Thioredoxin, a small bacterial protein that reduces disulfide bonds in other proteins, presents a mixed surface to a would-be partner. At the site considered here, the target's Phe14, Trp22, Val76, Phe77, Leu86 and Pro94 form greasy ground that rewards close, nonpolar packing. Around it sit charged residues, Glu17, Lys20, Glu21 and Arg80, and stretches of backbone whose polar groups can take hydrogen bonds. A binder must cover the first without neglecting the others. The structures and the changes in binding described here were all computed by a predictive model; none was measured at the bench.

Target, bacterial thioredoxin: MEHLTLDTFKTKVFDFENSKEWKFEGDKPCIIDFYADWCGPCKMVAPILEELSKEYDGKVDIYKIDTEKEQELAGVFGIRSIPSILFVPMNAQPQMAAGALPKNAFEQAIKEVLSVEK

The starting binder was a 70-residue helical miniprotein.

Starting binder: QSFVELGEEFAREFPEEYRELERKAKRQAAKRGISVEKMMIFFAMQLSIGLSSGSGDPLEPLRDLLENLQ

Predicted starting complex, target first:
């Protein structure tokens, strides 16, 4: 799974420096995992996202953001707890879920928030 | 809807809470080395995400934001 930096986030997801409204830059819906290496629940989420990345290859992009390395980016989104999972559809506002999710919750969000069928 | 327009709606609907957010934005902007205007745009974006992710109570994401700022 690809790790986003401040610069790649702006080109692949949302240019928060130059936009006054949400405007997704990507060509597929995506999931973004805000995490840190010290975070136990984040470690539970990682293998689920690896499975989903393979299962939804070409339909949903899955990214990770290391909040210890990308503190400015975490600040832009007001990340207060980790993991935080951002679900980014093509044509609507993104939605944030706080905390670890089981695989079936991710699958439901992919269907309902991202409008992607398996 | 632009983030500026969303902020104006919150200022009209929740003037006391929004004024407190503006005060905290000065401290947060200084901490990050950005303008107060940009900090308020980021807060409005966070409120927008909170509205889309929540139960429909617009005051909840605003109070959440205020409680987690210095």
């Amino acid at each position: 799974m690809e790790h986003l930096t401040l610069d790649t986030f702006k080109t692949k997801v949302f240019d928060f420096e130059n936009s006054k409204e949400w405007k997704f830059e990507g060509d597929k819906p995506c999931i973004i995992d805000f995490y840190a290496d010290w975070c136990g629940p984040c470690k539970m989420v990682a293998p689920i996202l690896e499975e989903l990345s393979k299962e939804y290859d070409g339909k949903v992009d899955i990214y990770k953001i290391d909040t210890e390395k990308e503190q400015e980016l975490a600040g832009v989104f007001g990340i207060r707890s980790i993991p935080s999972i951002l679900f980014v559809p093509m044509n609507a506002q993104p939605q944030m879920a706080a905390g670890a999710l089981p695989k079936n919750a991710f699958e439901q969000a992919i269907k309902e928030v991202l409008s992607v069928e398996k | 809807q632009s983030f500026v327009e969303l902020g104006e709606e919150f200022a009209r609907e929740f003037p006391e809470e929004y004024r407190e957010l503006e005060r905290k934005a000065k401290r947060q902007a200084a901490k990050r080395g950005i303008s107060v205007e940009k900090m308020m745009i980021f807060f409005a974006m966070q409120l927008s995400i909170g509205l889309s992710s929540g139960s429909g109570d617009p005051l909840e994401p605003l109070r959440d934001l205020l409680e987690n700022l210095q």

In its modelled complex, helix 3 of the binder did most of the work. Met45 and Ile49 packed into the greasy ground, Phe42 lay against the target's Phe16 and Val76, and Lys38 formed a salt bridge with Glu17. The side chain of Gln46 hydrogen-bonded to the backbone of Gly75 and Val76, while Ser52 and Ser53 did the same at Pro94 and Met96. Ser48 hydrogen-bonded to Gln93. From helix 1, Phe3 covered Phe14, Lys20, Glu21 and Trp22, and on helix 4 Asn68 rested on Arg80. Each round below changed one or more residues in the best design so far.

The first round tried Met45Val. Met45Val in the binder is expected to lower affinity for the target, and by a large amount, so the starting design was kept. Met45 sits mid-helix 3 and had touched the target's Phe14, Trp22, Val76 and Phe77. The shorter valine kept only Phe14 and Phe77, and nearby Ile49 lost its contact with Leu86. The likely reason is size: valine is too small to fill the space methionine had filled.

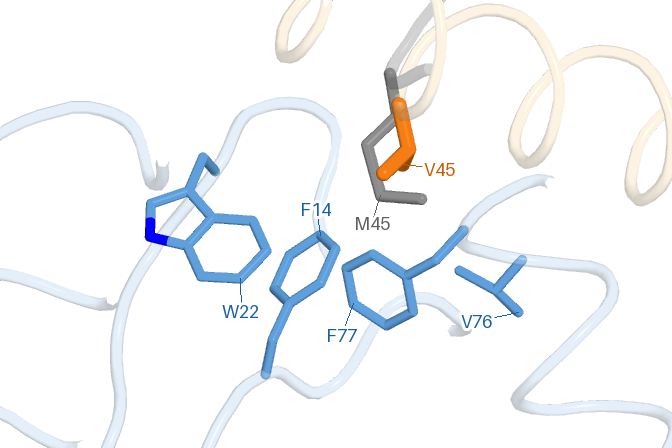
Met45Val in the binder, old side chain gray and new one orange, with the target's Phe14, Trp22, Val76 and Phe77 in blue. Each close-up shows one of several predicted models, with close polar atoms joined by dashes; the text counts only contacts that most of the models share.

The second round combined Ser2Ala/Lys38Arg/Ile49His. Ser2Ala/Lys38Arg/Ile49His — predicted call: much worse. The starting design stayed in place. The model did not settle on a trustworthy placement for this variant, so there are no new contacts to read. In the old ones, Ser2 made only slight contact with Lys20 and Glu21, Lys38 paired with Glu17, and Ile49 packed on Phe77, Leu86 and Pro94. Putting a polar histidine in that last, greasy spot is a plausible source of trouble, but the three mutations were not separated.

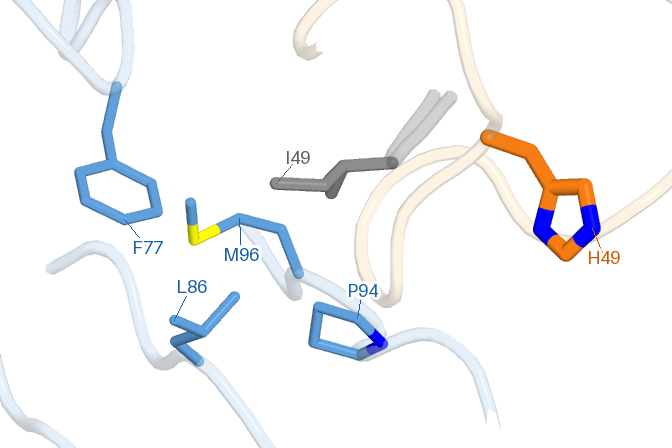
Ile49His in the binder, with the variant laid onto the earlier design's pose, near the target's Phe77, Leu86, Pro94 and Met96.

The third round tried Ser52Ala. Next to the best design so far, the Ser52Ala variant is predicted to bind the target better, and it was carried forward. Ser52, toward the end of helix 3, had used its side chain to hydrogen-bond to the backbone of the target's Pro94. Alanine cannot do that, and made only light contact with Gln93, Pro94 and Gln95. A hydrogen bond was lost and the prediction still improved. Perhaps the hydroxyl's bond did not repay the cost of taking it out of water, a cost alanine avoids.

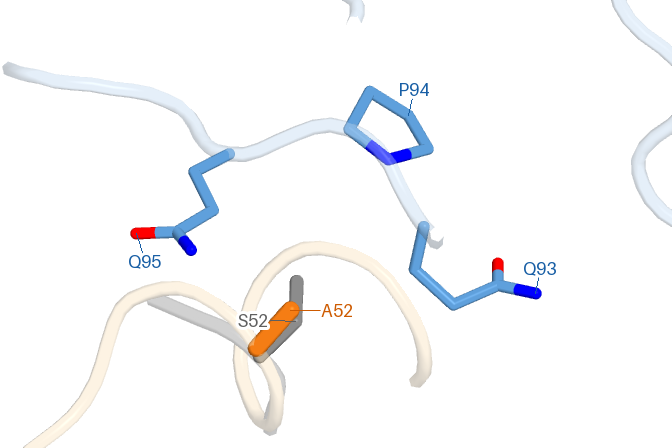
Ser52Ala in the binder, beside the target's Gln93, Pro94 and Gln95.

The fourth round combined Arg32Met/Phe42Trp/Asn68Asp. Arg32Met/Phe42Trp/Asn68Asp in the binder is expected to lower affinity for the target strongly, and the Ala52 design remained the best. Trp42 still packed on Phe16 and Val76, as Phe42 had. Asp68 kept its contact with Arg80 and added a salt bridge, a sensible pairing of opposite charges. On helix 2, however, Met32 lost the contact Arg32 had made with the target's Gly75. That is the only visible loss, and it seems small for so large a drop; the contacts do not say which mutation was responsible.

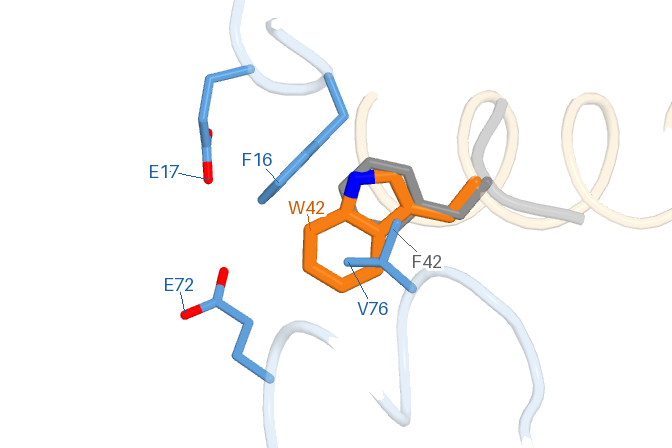
Phe42Trp in the binder, near the target's Phe16, Glu17, Glu72 and Val76.

The fifth round combined Arg32His/Ala52Glu/Asp64Asn. Arg32His/Ala52Glu/Asp64Asn — predicted call: much worse. The best design so far was unchanged. Again the model gave no placement that could be trusted. Before the change, Arg32 packed on Gly75, Ala52 lay lightly against Gln93, Pro94 and Gln95, and Asp64 grazed Arg80. A bulky, charged glutamate may suit the close quarters at position 52 poorly, though the other two mutations could also have contributed.

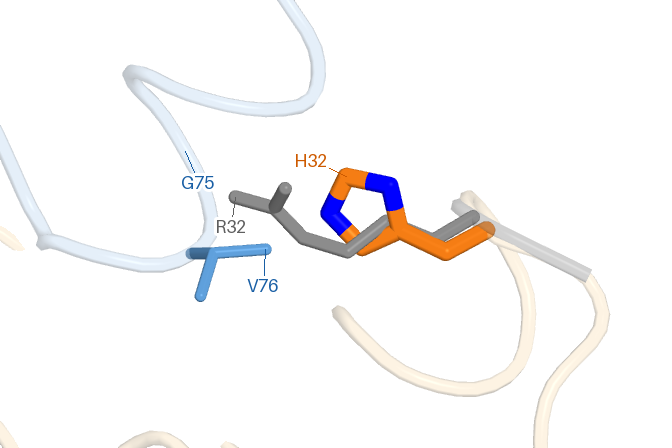
Arg32His in the binder, with the variant laid onto the earlier design's pose, near the target's Gly75 and Val76.

The sixth round tried Phe3Tyr. Next to the best design so far, the Phe3Tyr variant is predicted to bind the target worse, and it was set aside. On helix 1, Tyr3 kept the backbone-to-backbone hydrogen bond with the target's Lys20 and the packing on Lys20, Glu21 and Trp22. Its side chain even gained a hydrogen bond to the backbone of Trp22, and the binder's Glu37 formed a salt bridge with Lys20. What went missing was the contact with Phe14. Losing that nonpolar contact may have outweighed the polar gains.

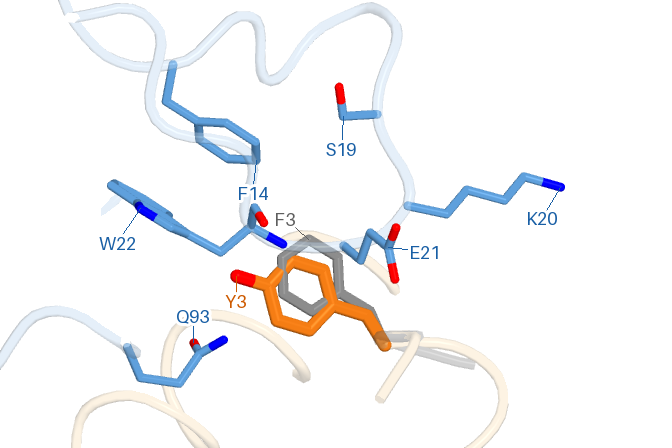
Phe3Tyr in the binder, among the target's Phe14, Ser19, Lys20, Glu21, Trp22 and Gln93.

The seventh round combined Ser2Ala/Ala52Ser/Asn68Pro. Ser2Ala/Ala52Ser/Asn68Pro in the binder is expected to lower affinity for the target by a wide margin, so the Ala52 design was kept. No dependable pose emerged. The old contacts at these positions were modest: Ser2 near Lys20 and Glu21, Ala52 near Pro94, and Asn68 on Arg80. Proline commonly disrupts helices, and position 68 is in helix 4, so damage to the binder's own shape is one possible reason; the three mutations cannot be told apart.

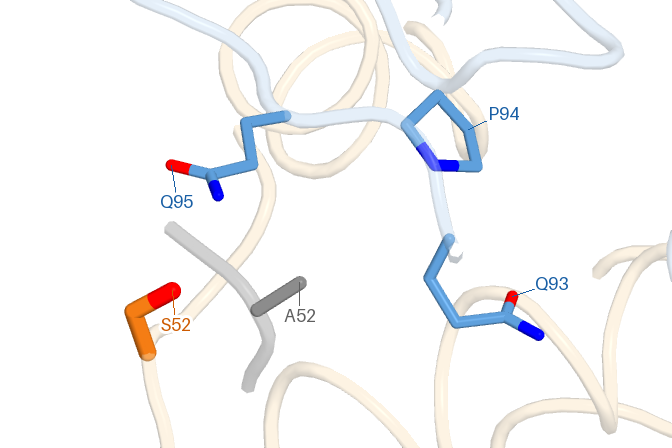
Ala52Ser in the binder, with the variant laid onto the earlier design's pose, near the target's Gln93, Pro94 and Gln95.

The eighth round combined Lys38Arg/Phe42Ile/Ser48Ala, all on helix 3. Lys38Arg/Phe42Ile/Ser48Ala — predicted call: better. This variant became the best design so far. Arg38 gave up the salt bridge to Glu17 but used its side chain to hydrogen-bond to the backbone of the target's Phe16, Glu17 and Ser19, while packing on Glu17 and Asn18. Ile42 kept Val76 and lost Phe16. Ala48 lost the hydrogen bond to Gln93, and Gln46 no longer packed on Gly78. The new bonds make arginine, which can form several at once, a plausible contributor, but the gain belongs to the trio.

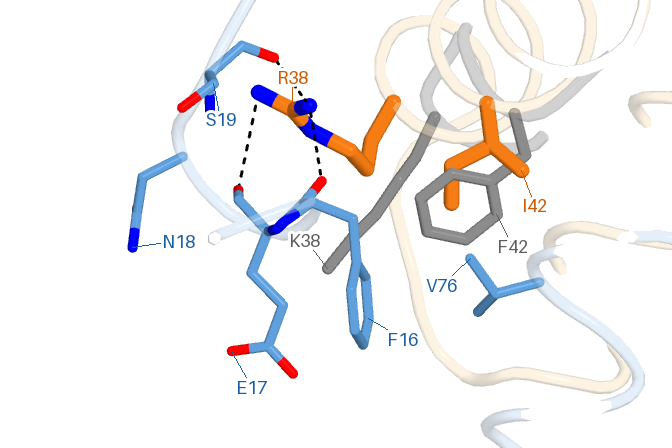
Lys38Arg and Phe42Ile in the binder, near the target's Phe16, Glu17, Asn18, Ser19 and Val76.

The ninth round combined Phe3Tyr/Glu9Asp/Asn68Ala. Next to the best design so far, the Phe3Tyr/Glu9Asp/Asn68Ala variant is predicted to bind the target equally well; it was not carried forward. This time Tyr3 kept all of Phe3's contacts, including Phe14, and added a hydrogen bond to Gln93. Keeping Phe14 may be why tyrosine did no visible harm here. Position 9 touched nothing on the target before or after, and Ala68 still packed on Arg80.

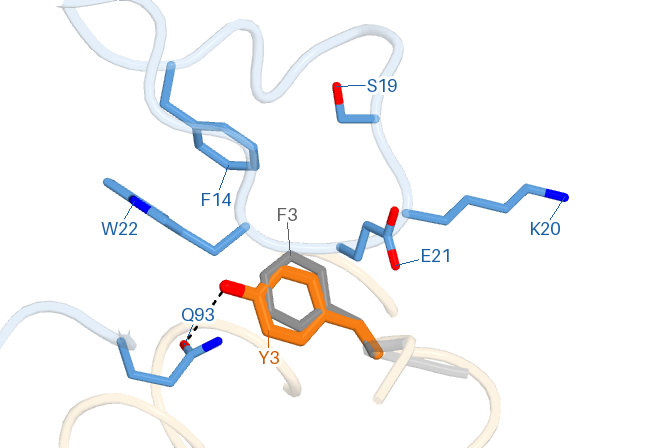
Phe3Tyr in the binder, among the target's Phe14, Ser19, Lys20, Glu21, Trp22 and Gln93.

The tenth round tried Leu65Glu. Leu65Glu in the binder is expected to lower affinity for the target greatly, and the best design so far stood. Leu65, on helix 4, had only brushed Arg80, and Glu65 held no lasting contact. Nearby, the binder's Glu60 gained a salt bridge and a hydrogen bond from its own backbone to Arg80, while Asn68 lost its packing there. These shifts do not explain so large a drop. Perhaps the greasy leucine matters more to the binder's own fold than to the target.

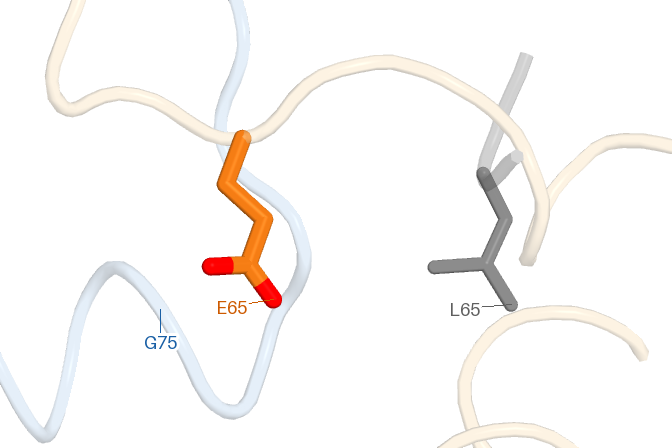
Leu65Glu in the binder, with the old binder laid onto the new pose, near the target's Gly75.

The eleventh round tried Lys31Arg. Lys31Arg — predicted call: no difference. The best design so far was kept. Position 31, on helix 2, had no steady contact with the target as lysine and none as arginine. The swap also preserved the positive charge, so a neutral result is unsurprising.

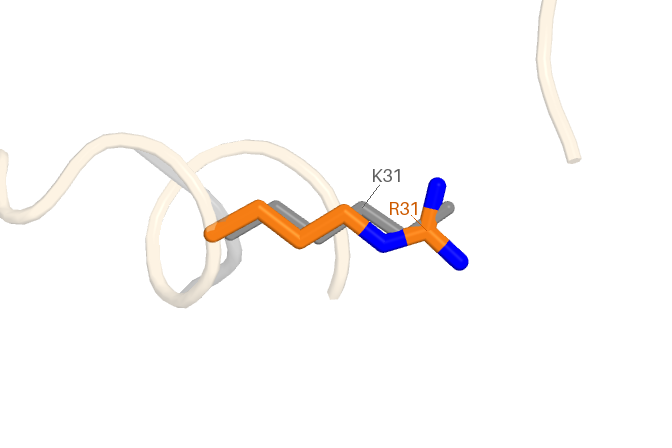
Lys31Arg in the binder, with no target residue close enough to be drawn.

The twelfth round tried Ala52Ser by itself. Next to the best design so far, the Ala52Ser variant is predicted to bind the target worse, and Ala52 stayed. The serine side chain regained its hydrogen bond to the backbone of Pro94, just as in the starting design. This is the third round's mutation run backward, in a changed background, and it gave the matching answer: here the extra hydrogen bond does not seem to pay for the polar group.

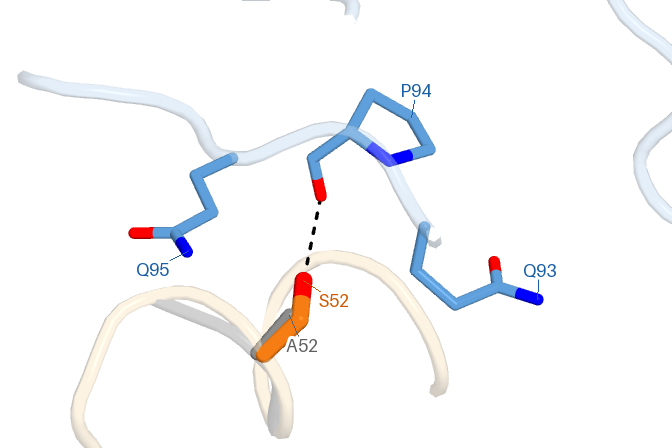
Ala52Ser in the binder, beside the target's Gln93, Pro94 and Gln95.

The thirteenth round tried Leu65Trp. Leu65Trp in the binder is expected to lower affinity for the target severely, so Leu65 was retained. Tryptophan brushed Arg80 just as leucine had, so the contacts offer no explanation. Since a charged residue and a large aromatic one both failed here, leucine's particular size and greasiness may be needed within the binder itself.

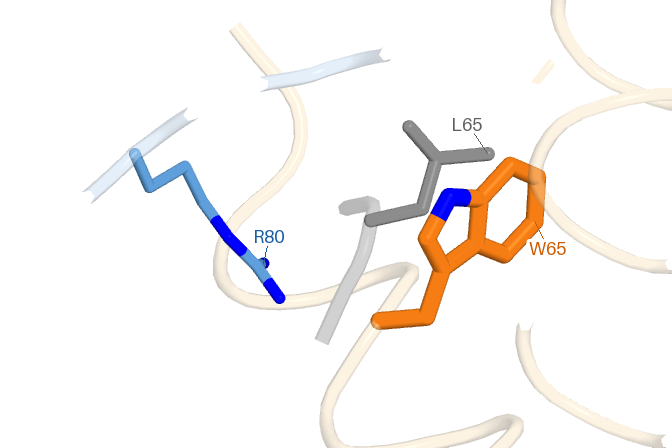
Leu65Trp in the binder, near the target's Arg80.

The fourteenth round tried Ala48Asn. Ala48Asn — predicted call: worse. The best design so far kept Ala48. Asn48 hydrogen-bonded to the target's Gln93 and packed on it, where alanine had made only light contact, and the binder's Ser53 picked up packing on Gln95. More contacts came with a poorer prediction, possibly because the polar side chain lost as much by leaving water as it gained from Gln93.

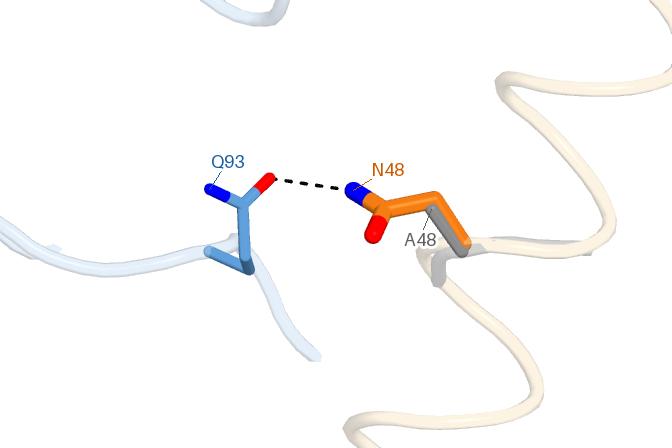
Ala48Asn in the binder, near the target's Gln93.

The fifteenth round combined Arg32Pro/Arg38Leu/Leu65Glu. Next to the best design so far, the Arg32Pro/Arg38Leu/Leu65Glu variant is predicted to bind the target far worse, and it was dropped. The model found no reliable pose. Leucine cannot replace Arg38's hydrogen bonds to the backbone of Phe16, Glu17 and Ser19, and proline is a poor fit for helix 2. Still, Leu65Glu had already been costly alone, so this round says little about the other two.

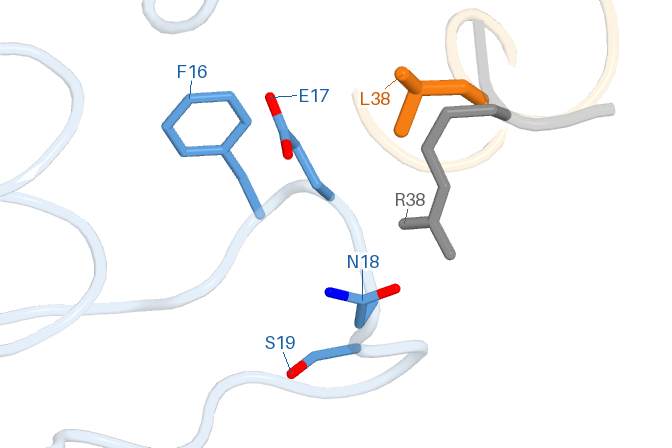
Arg38Leu in the binder, with the variant laid onto the earlier design's pose, near the target's Phe16, Glu17, Asn18 and Ser19.

The sixteenth round combined Ser2Leu/Phe3Leu/Arg38Ala. Ser2Leu/Phe3Leu/Arg38Ala in the binder is expected to lower affinity for the target drastically, and the best design so far was kept. Once more no pose could be trusted. Phe3's aromatic ring had packed on Phe14, Lys20, Glu21 and Trp22, and Arg38 had held the backbone of the neighboring loop. Leucine lacks the ring and alanine lacks the hydrogen-bonding group, so both changes are plausible causes, but they were not tested apart.

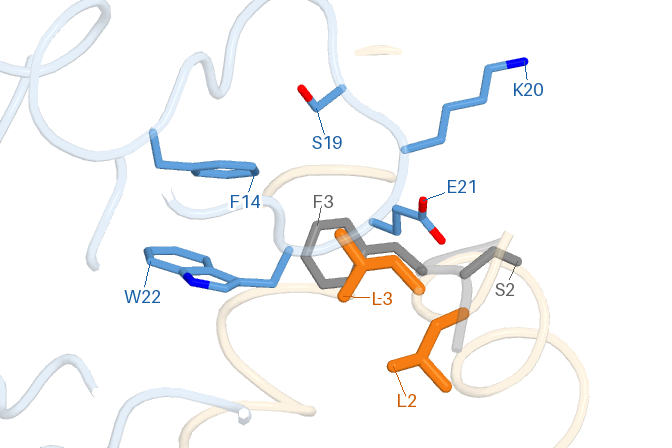
Ser2Leu and Phe3Leu in the binder, with the variant laid onto the earlier design's pose, near the target's Phe14, Ser19, Lys20, Glu21 and Trp22.

The seventeenth round tried Asp64Glu. Asp64Glu — predicted call: no difference. The best design so far was left as it was. On helix 4, Asp64 had only grazed the target's Arg80, whereas the longer Glu64 formed a salt bridge with it. The new pairing brought no predicted gain, perhaps because both charges were already comfortable in water.

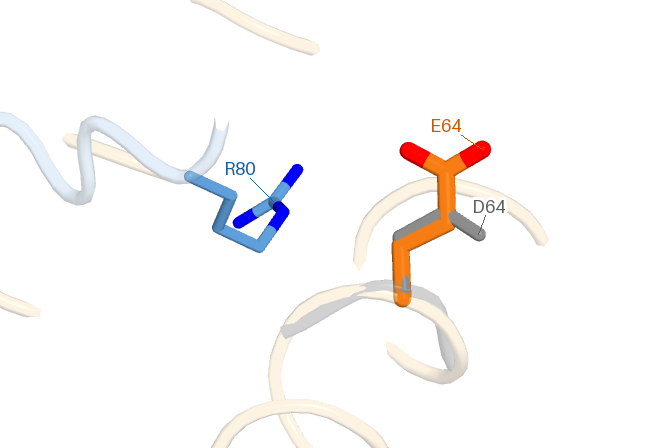
Asp64Glu in the binder, near the target's Arg80.

The eighteenth round tried Gln46Phe. Next to the best design so far, the Gln46Phe variant is predicted to bind the target much worse, and Gln46 was kept. Gln46 had packed on Phe77 while its side chain hydrogen-bonded to the backbone of Gly75 and Val76. Phenylalanine could suit Phe77 but cannot make those hydrogen bonds, a likely reason for the loss. The model reached no confident placement, so the new contacts are unknown.

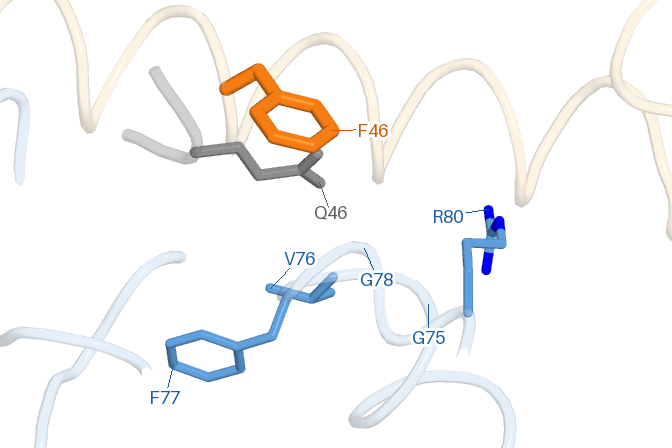
Gln46Phe in the binder, near the target's Gly75, Val76, Phe77, Gly78 and Arg80.

With the rounds complete, the overall best was the design from the eighth round, which differs from the start by Lys38Arg, Phe42Ile, Ser48Ala and Ser52Ala and is predicted to bind better than it.

Final binder: QSFVELGEEFAREFPEEYRELERKAKRQAAKRGISVERMMIIFAMQLAIGLASGSGDPLEPLRDLLENLQ

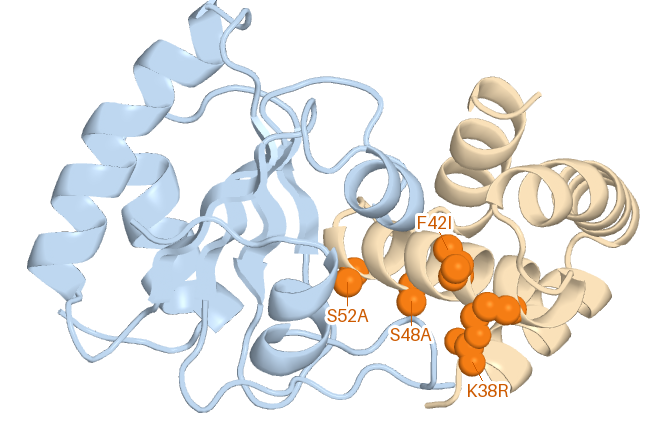
The whole final complex, target pale blue and binder pale orange, with the side chains that differ from the start shown as orange spheres.

What, then, does this target want from a binder? The predictions favor a helix 3 that sets nonpolar side chains into the greasy ground and uses polar ones where they can reach exposed backbone. Position 45 needs a long, flexible nonpolar side chain; methionine served, and valine was too little. Position 49 probably wants to stay greasy, as isoleucine is, though histidine there was tried only in company. Position 46 calls for glutamine, which joins packing on Phe77 to hydrogen bonds with the backbone of Gly75 and Val76; phenylalanine was a poor substitute.

At position 52, small and nonpolar is favored: alanine outdid serine in both directions. Position 48 also prefers alanine to asparagine. Both cases warn that an added hydrogen bond is not automatically an improvement. At position 38, arginine fits the loop from Phe16 to Ser19 well, and isoleucine is acceptable at position 42, but their gain came jointly with Ser48Ala. Arginine at 38 also appeared in a failed combination, so it is no guarantee.

On helix 1, position 3 wants an aromatic ring that keeps hold of Phe14. Phenylalanine is the safer choice; tyrosine was worse alone and neutral in one combination. On helix 4, Leu65 should be left alone despite its faint contact with the target. Additional charge pairing with Arg80 earned nothing by itself at position 64. Every combination that replaced Arg32 did badly, which is reason for caution there rather than proof. The broad lesson the predictions favor is to fill the greasy ground closely, spend polar groups where they reach the backbone near Gly75 and Val76, and not judge a mutation by counting its new contacts.